Mutating a minibinder against bacteriophage T5 Orf172 DNA-binding domain-containing protein

Target sequence: MTTIGYVYALENKSFPGYIKIGQTAHLSQRLKQFNDTGIPDSRPTLLLFALKITNFKRAERLLHIALADKRDSLSKEYFKASYNQVKSAFDLLLFNDPNAEFVKPNAYNAKVTGIDQPNVIRKIGQRPNRNFHYLSIPIGAKLQFKDDPKIEVTVLDGKNQVLCRCGNLHTLSRAAICCYDYRHNLSGEQSGRDRNGFAWFSYHHILLKDVKPVVNAEL

Starting binder: MKISSKDKFIISFYKSKLESLSIKFKILAYMASSSDDPKEIDNLASQMYKISEQMRIARKKIKKYQ

Co-folded model of the target and the binder:
Amino acid sequence: MTTIGYVYALENKSFPGYIKIGQTAHLSQRLKQFNDTGIPDSRPTLLLFALKITNFKRAERLLHIALADKRDSLSKEYFKASYNQVKSAFDLLLFNDPNAEFVKPNAYNAKVTGIDQPNVIRKIGQRPNRNFHYLSIPIGAKLQFKDDPKIEVTVLDGKNQVLCRCGNLHTLSRAAICCYDYRHNLSGEQSGRDRNGFAWFSYHHILLKDVKPVVNAEL
Amino acid sequence: MKISSKDKFIISFYKSKLESLSIKFKILAYMASSSDDPKEIDNLASQMYKISEQMRIARKKIKKYQ
Repeated sequence: MTTIGYVYALENKSFPGYIKIGQTAHLSQRLKQFNDTGIPDSRPTLLLFALKITNFKRAERLLHIALADKRDSLSKEYFKASYNQVKSAFDLLLFNDPNAEFVKPNAYNAKVTGIDQPNVIRKIGQRPNRNFHYLSIPIGAKLQFKDDPKIEVTVLDGKNQVLCRCGNLHTLSRAAICCYDYRHNLSGEQSGRDRNGFAWFSYHHILLKDVKPVVNAEL
Repeated sequence: MKISSKDKFIISFYKSKLESLSIKFKILAYMASSSDDPKEIDNLASQMYKISEQMRIARKKIKKYQ
């Protein structure tokens, strides 16, 4: 019997920096099992992403082999790997399997947390925020707007503050909204979308979201 | 050697890219070694070649700024 199953990546904030990579025929049931701990007030184990795929045991084996040098020796099922490293591996599997499908994690996470608000669920599973210090971007650096590099902002601190093109001090995300509205002749009311500033600016022709943050050695 | 903030930014990007490319290369290599379909093997080899060239470029960039 050929059955469809899942290969998945999980996170629990009790184990920061670790991603669990596994497989299952029944993703909802498996995720519930990870969260039926019997321990009051325990932090939830959340789905980061998964693929629905027919050869899901092989898919897990491929991921475990490729990430073997990042596998934790004590837990054996957890990998000290970045979100981007694991995500790019899952994307490769998706690219090479025409029957594979990306699984939207928010619906699964809502069932185990009781929270039916995708933005809240996303924040619970959110990785550490980027900042200019961890990206090695110095104060005074000029950042270029993604779709129009003539539009620049100037870095003011190590976190997220910039001098925007409009002359105001903004967070990088606020600056992304401002620069977008300027480029497209929009009023602020028309641009109501959230914009991740690190997805909308580049430094030396490299989009900031594509750079791995410098890890603090003390951790 | 002294490494500027600009150089650290560029080095960090290419080191992260190199790690991701290495993982992808391992997956492709294993898939190719376990396939018996000549068309699939050719496609996987093409992907591996492209990954290998990106890895070479990334290593060259890292070396240039170190």

All structures and outcomes here are computed predictions, not laboratory measurements.

The binder's Lys24 rests against target Ser88 and Leu92, and its Lys26 against Ala66. What do K24M and K26Y do together?

Prediction: The design ranks worse than the starting binder, which remains the incumbent, the best so far. Met24 keeps only Leu92, Tyr26 finds no steady partner, and binder Tyr30 loses target Ile65. Poorer packing may be responsible, through either mutation.

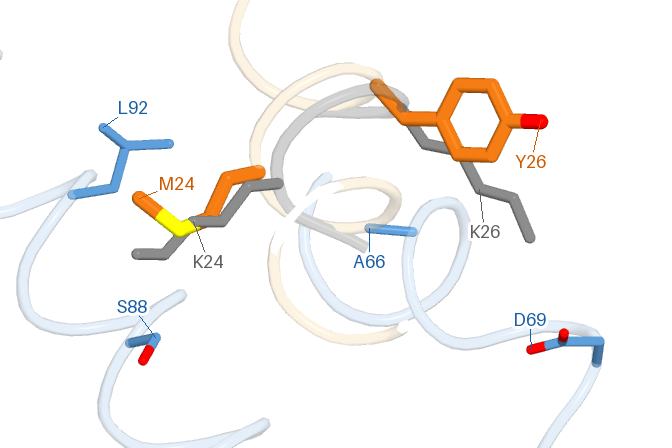
K24M and K26Y near target Ala66, Asp69, Ser88 and Leu92, with old side chains gray, new ones orange and target residues blue. In every panel, a dashed line is a polar contact in that particular model; the description keeps to bonds found in a majority of the models.

Binder Ser20 only grazes target Asn84, Gln85 and Ser88. How does S20A fare?

Prediction: It is expected to be a far weaker binder, with no reliable placement on the target. Only a hydroxyl is removed, so a polar group may matter here, though such light contacts do not explain the size of the drop.

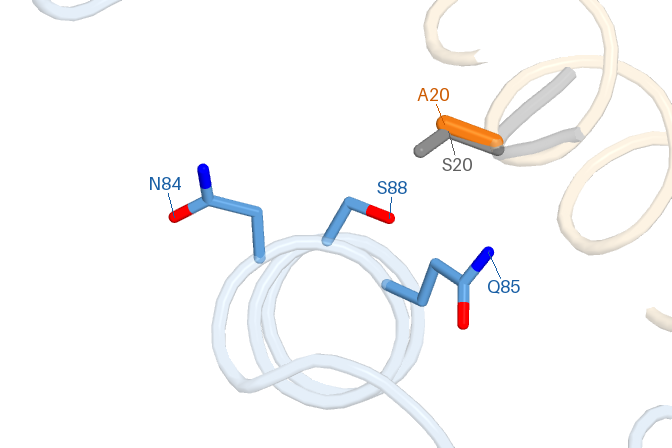
S20A overlaid on the earlier pose, beside target Asn84, Gln85 and Ser88.

What happens when K6E and K24E reverse the charges of binder Lys6, which touches target His204, and Lys24, which lies on target Ser88 and Leu92?

Prediction: The pair is predicted to destabilize the complex severely, leaving the pose uncertain. Glutamate may be a poor substitute for lysine's long hydrocarbon stem or its charge, at either site.

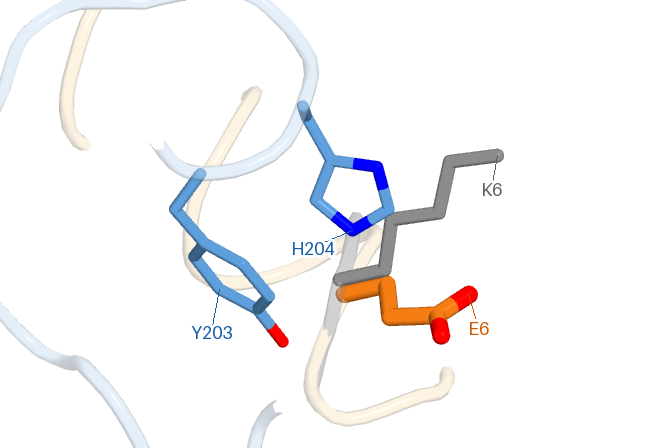
K6E with target Tyr203 and His204.

K6S shortens the binder lysine that meets target His204, while L28W enlarges a leucine that meets target Leu92. What is their joint effect?

Prediction: This design ranks far worse, and no dependable pose emerges. Serine may give up useful packing, or tryptophan may be too bulky beside Leu92.

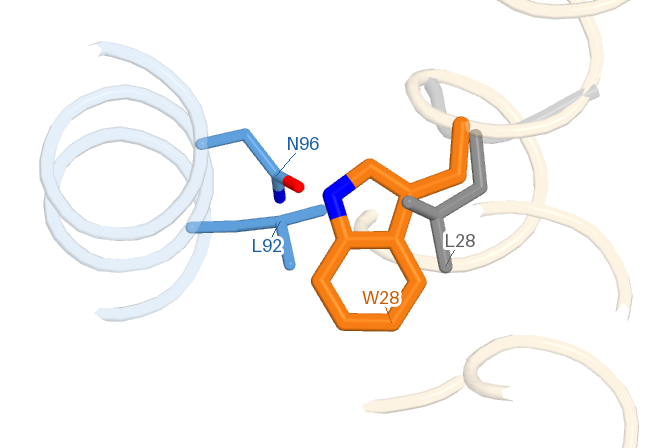
L28W overlaid on the earlier pose, near target Leu92 and Asn96.

Binder Met31 contacts target Leu62 and Asn96. On the binder's second helix, Gln47 leans on target Phe95 and hydrogen-bonds to Asn96. What follows from M31E with Q47V?

Prediction: Much weaker binding is expected, and the binder cannot be placed with confidence. Glutamate would bring charge next to a leucine, and valine's side chain cannot hydrogen-bond, so either could be costly.

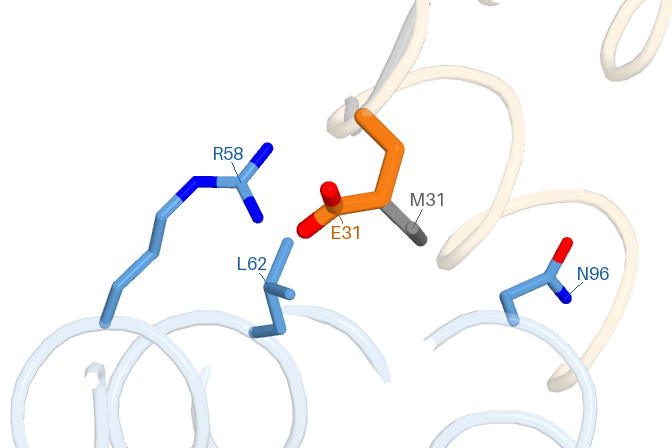
M31E overlaid on the earlier pose, with target Arg58, Leu62 and Asn96.

Ser16, on the binder's first helix, touches target Lys212. What does S16Y do?

Prediction: The mutation is predicted to stabilize the complex, and this design becomes the incumbent. Tyr16 hydrogen-bonds to target Ser82 and lies against Ser82, Gln85, Val211 and Lys212, while binder Phe9 gains target Leu135. The ring probably helps by bridging separate stretches of the target chain, a span beyond serine's reach.

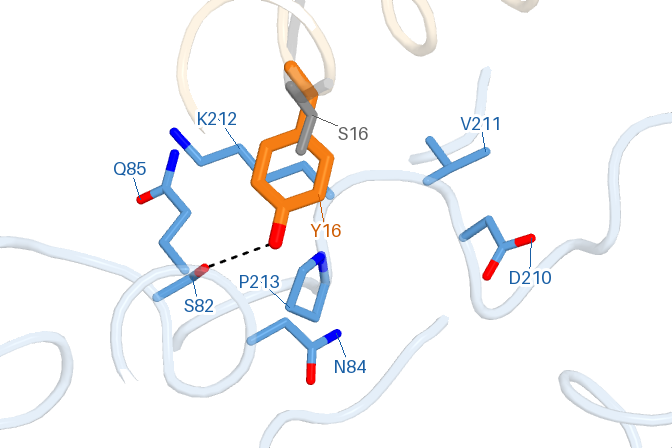
S16Y among target Ser82, Gln85, Val211 and Lys212.

Binder Lys17 has no steady contact with the target. How does K17R, which preserves its charge, compare?

Prediction: It ranks far worse than the S16Y incumbent and yields no trustworthy pose. The contacts offer no explanation.

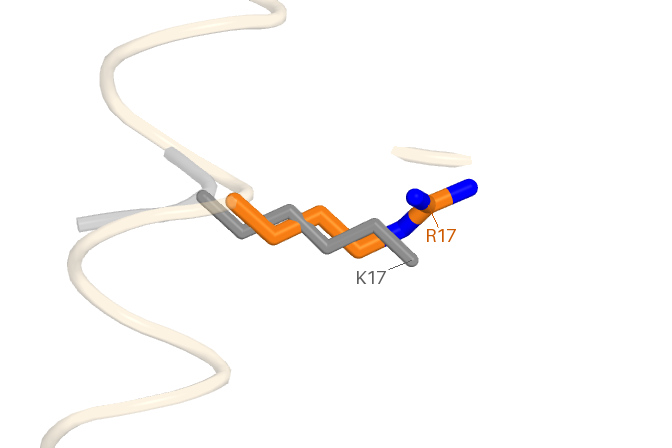
K17R, with no target residue near enough to draw.

Binder Ile10 brushes target Ile206, and binder Ser34 hydrogen-bonds to target Arg58. What comes of I10L with S34E?

Prediction: The result is expected to be a stronger binder, and both mutations join S16Y in the incumbent. Glu34 forms salt bridges with target Arg58 and Arg61, while Leu10 only skims target His204 and Ile206. Binder Ser20 also gains a hydrogen bond to target Gln85. Pairing an acid with the arginines is a plausible reason, although neither mutation is tested alone.

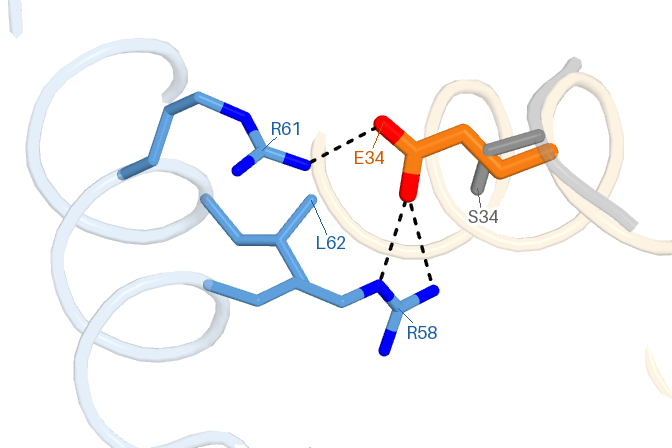
S34E with target Arg58, Arg61 and Leu62.

Binder Ser5 sits against target Pro138, and Leu44, on the second helix, lightly touches target Asn96. What if S5E and L44E make both acidic?

Prediction: The design ranks worse and is set aside. Glu5 scarcely reaches Pro138, Glu44 has no lasting target contact, and binder Ser20 loses its hydrogen bond to target Gln85. The new charges seem to loosen contacts without finding partners of their own.

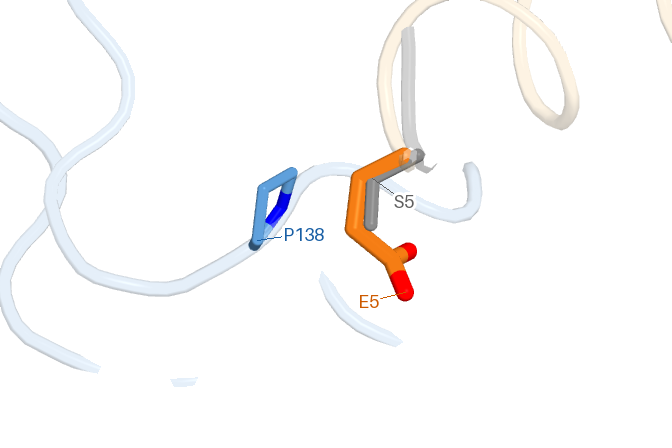
S5E beside target Pro138.

Binder Phe13 nestles against target Ile206, Asp210 and Val211, while Lys24 now touches only target Leu92. What do F13W and K24Y bring?

Prediction: They are predicted to destabilize the complex greatly. Tyr24 touches Ser88 and Leu92 on the target and hydrogen-bonds to Ser88, but Trp13 loses Val211. Binder Ser5 and Phe9 also part from target Pro138 and Ile137, respectively. The larger rings may disturb the helix's fit by more than a hydrogen bond can repay.

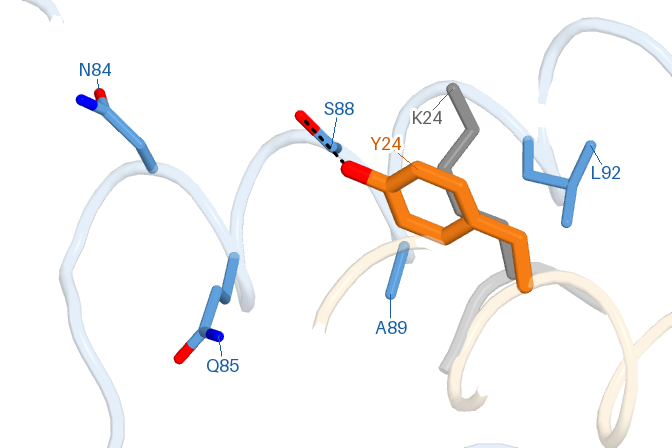
K24Y with target Gln85, Ser88, Ala89 and Leu92.

With binder Lys24 on target Leu92 and binder Tyr30 on target Ile65, how do K24V and Y30Q perform?

Prediction: This design ranks better, and both mutations enter the incumbent. Val24 fits against target Ser88 and Leu92, and Gln30 against target Leu62 and Ile65. Binder Ser20 and Leu21 now reach target Val215, and binder Gln47 reaches Ala217. In exchange, binder Ser5 loosens from target Pro138, and Ser20 loses its hydrogen bond to target Gln85. Smaller side chains may let the target's C-terminal tail settle closer, though the two mutations' effects cannot be separated.

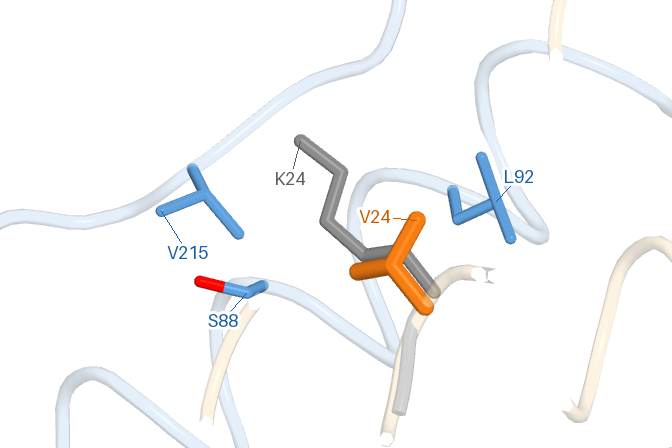
K24V with target Ser88, Leu92 and Val215.

Binder Ser5 now just grazes target Pro138 and Tyr203. Gln54, on the second helix, hydrogen-bonds to the backbone of target Asn216 and touches Leu219. What is the effect of S5K with Q54E?

Prediction: A weaker binder is expected. Lys5 makes contact with Pro138, but Glu54 has no steady partner. Binder Ser20 and Leu21 lose target Val215, although Ser20 regains its bond to target Gln85, and binder Phe13 trades target Val211 for Asp210. Glutamate lacks glutamine's amide hydrogen-bond donor, which may be why the hold on the tail slackens.

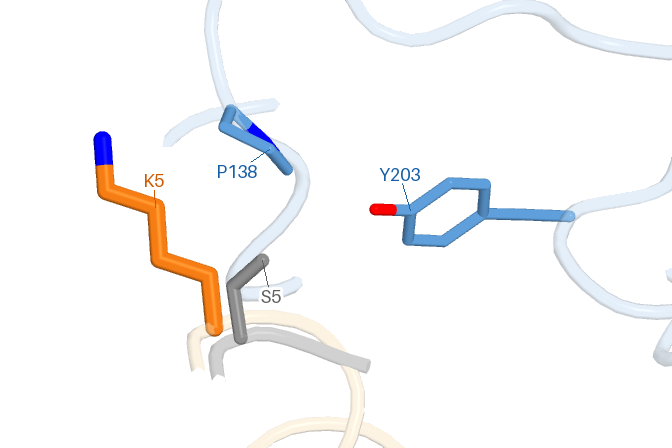
S5K near target Pro138 and Tyr203.

Binder Glu34 pairs with target Arg58 and Arg61, while binder Leu44 has only a glancing contact with target Asn96. What happens with E34Q and L44D?

Prediction: The design ranks far worse. Gln34 hydrogen-bonds to Arg61, Asp44 forms a salt bridge with Arg58, and the pose shifts. Contacts appear elsewhere, including binder Ser20 with target Phe95, but binder Tyr16 loses target Ser82 and Gln85. Moving the negative charge to the second helix may draw the binder out of alignment.

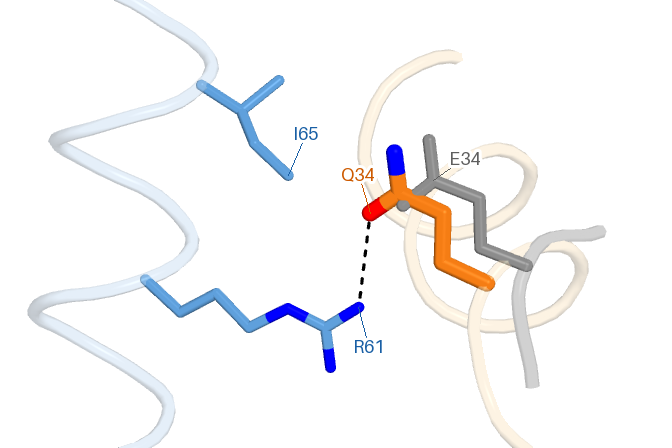
E34Q with target Arg61 and Ile65, the old binder overlaid on the new pose.

Binder Ile27 lies among target Ala66, Ala89 and Leu92. How does the complex respond to I27E?

Prediction: This mutation is predicted to destabilize it sharply, and no convincing pose is found. The likely cause is the cost of burying a charge among nonpolar side chains that cannot compensate for it.

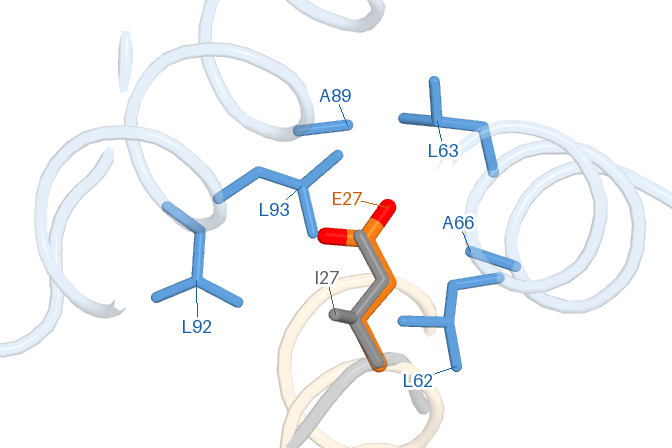
I27E overlaid on the earlier pose, among target Leu62, Ala66, Ala89 and Leu92.

Binder Lys26 rests on target Ala66. What does K26M change?

Prediction: The design ranks about the same, so the incumbent keeps its lysine. Met26 touches target Ile65 as well as Ala66. A long, flexible side chain appears to serve here with or without a charge.

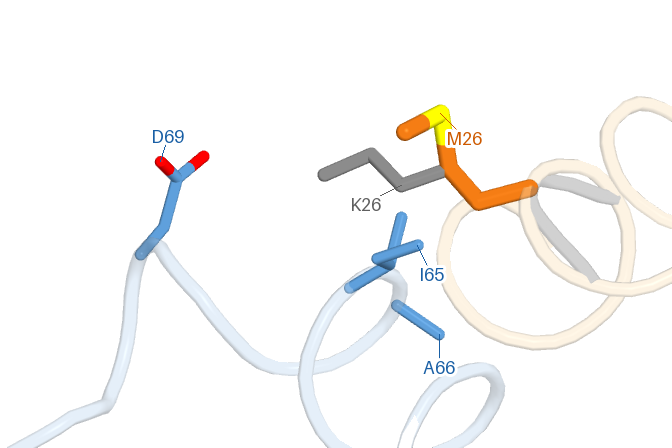
K26M beside target Ile65, Ala66 and Asp69.

Binder Phe9 contacts target Ile137, Tyr203, His204 and Val211, and binder Phe13 contacts target Ile206 and Val211. Where do F9Y and F13I leave the design?

Prediction: It is expected to be a weaker binder than the incumbent. Tyr9 keeps those partners and adds Ile206 and a hydrogen bond to the backbone of target Leu135, but Ile13 makes only faint contact. Among other rearrangements, binder Lys6 moves from His204 to Ile206, and binder Tyr16 loses target Lys212 and Pro213. Losing the ring at position 13 may outweigh what Tyr9 adds, though neither mutation is tried separately.

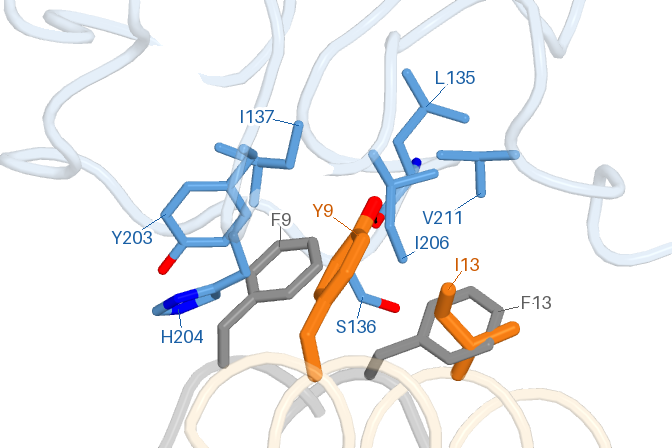
F9Y and F13I with target Leu135, Ile137, Tyr203, His204, Ile206 and Val211.

The best design overall carries I10L, S16Y, K24V, Y30Q and S34E. It ranks far better than the starting binder, and its interface is predicted with confidence.

Final binder: MKISSKDKFLISFYKYKLESLSIVFKILAQMASESDDPKEIDNLASQMYKISEQMRIARKKIKKYQ

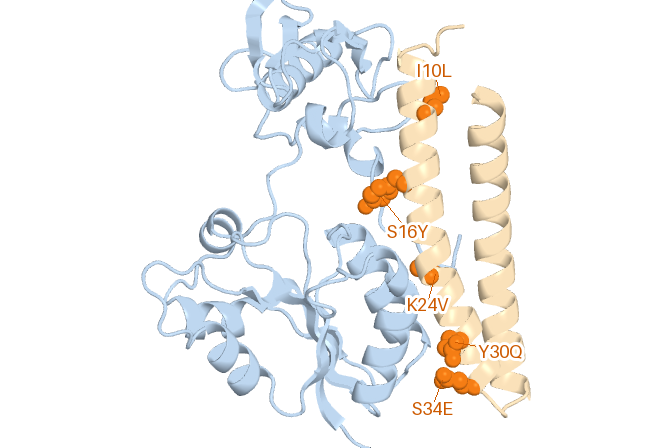
The whole final complex, with the target pale blue, the binder pale orange and side chains that differ from the start as orange spheres.

What does this target want from a binder?

The predictions favor a long first helix with aromatic side chains facing the target's loops: Phe9 and Phe13 around target Val211, and Tyr16 spanning target Ser82, Gln85 and Lys212. S16Y is the only gain traced to a single mutation. Farther along, they favor nonpolar binder residues, Ile23, Val24, Ile27, Leu28 and Met31, against the target helices bearing Leu62, Ala66 and Leu92. Binder Gln30 fits alongside, and position 26 accepts lysine or methionine.

Around that core, the favored design pairs binder Glu34 with target Arg58 and Arg61, and binder Glu19 with target Lys70. Its second helix offers neutral amides, Gln47 for target Asn96 and Gln54 for the backbone of the target's tail.

The predictions argue against an acid at binder position 27, and against S20A and K17R, conservative as they look. Paired mutations suggest, less firmly, avoiding acids at binder positions 5, 6, 24, 31, 44 and 54, large rings at 24, 26 and 28, replacement of Phe13, and removal of the charge at 34.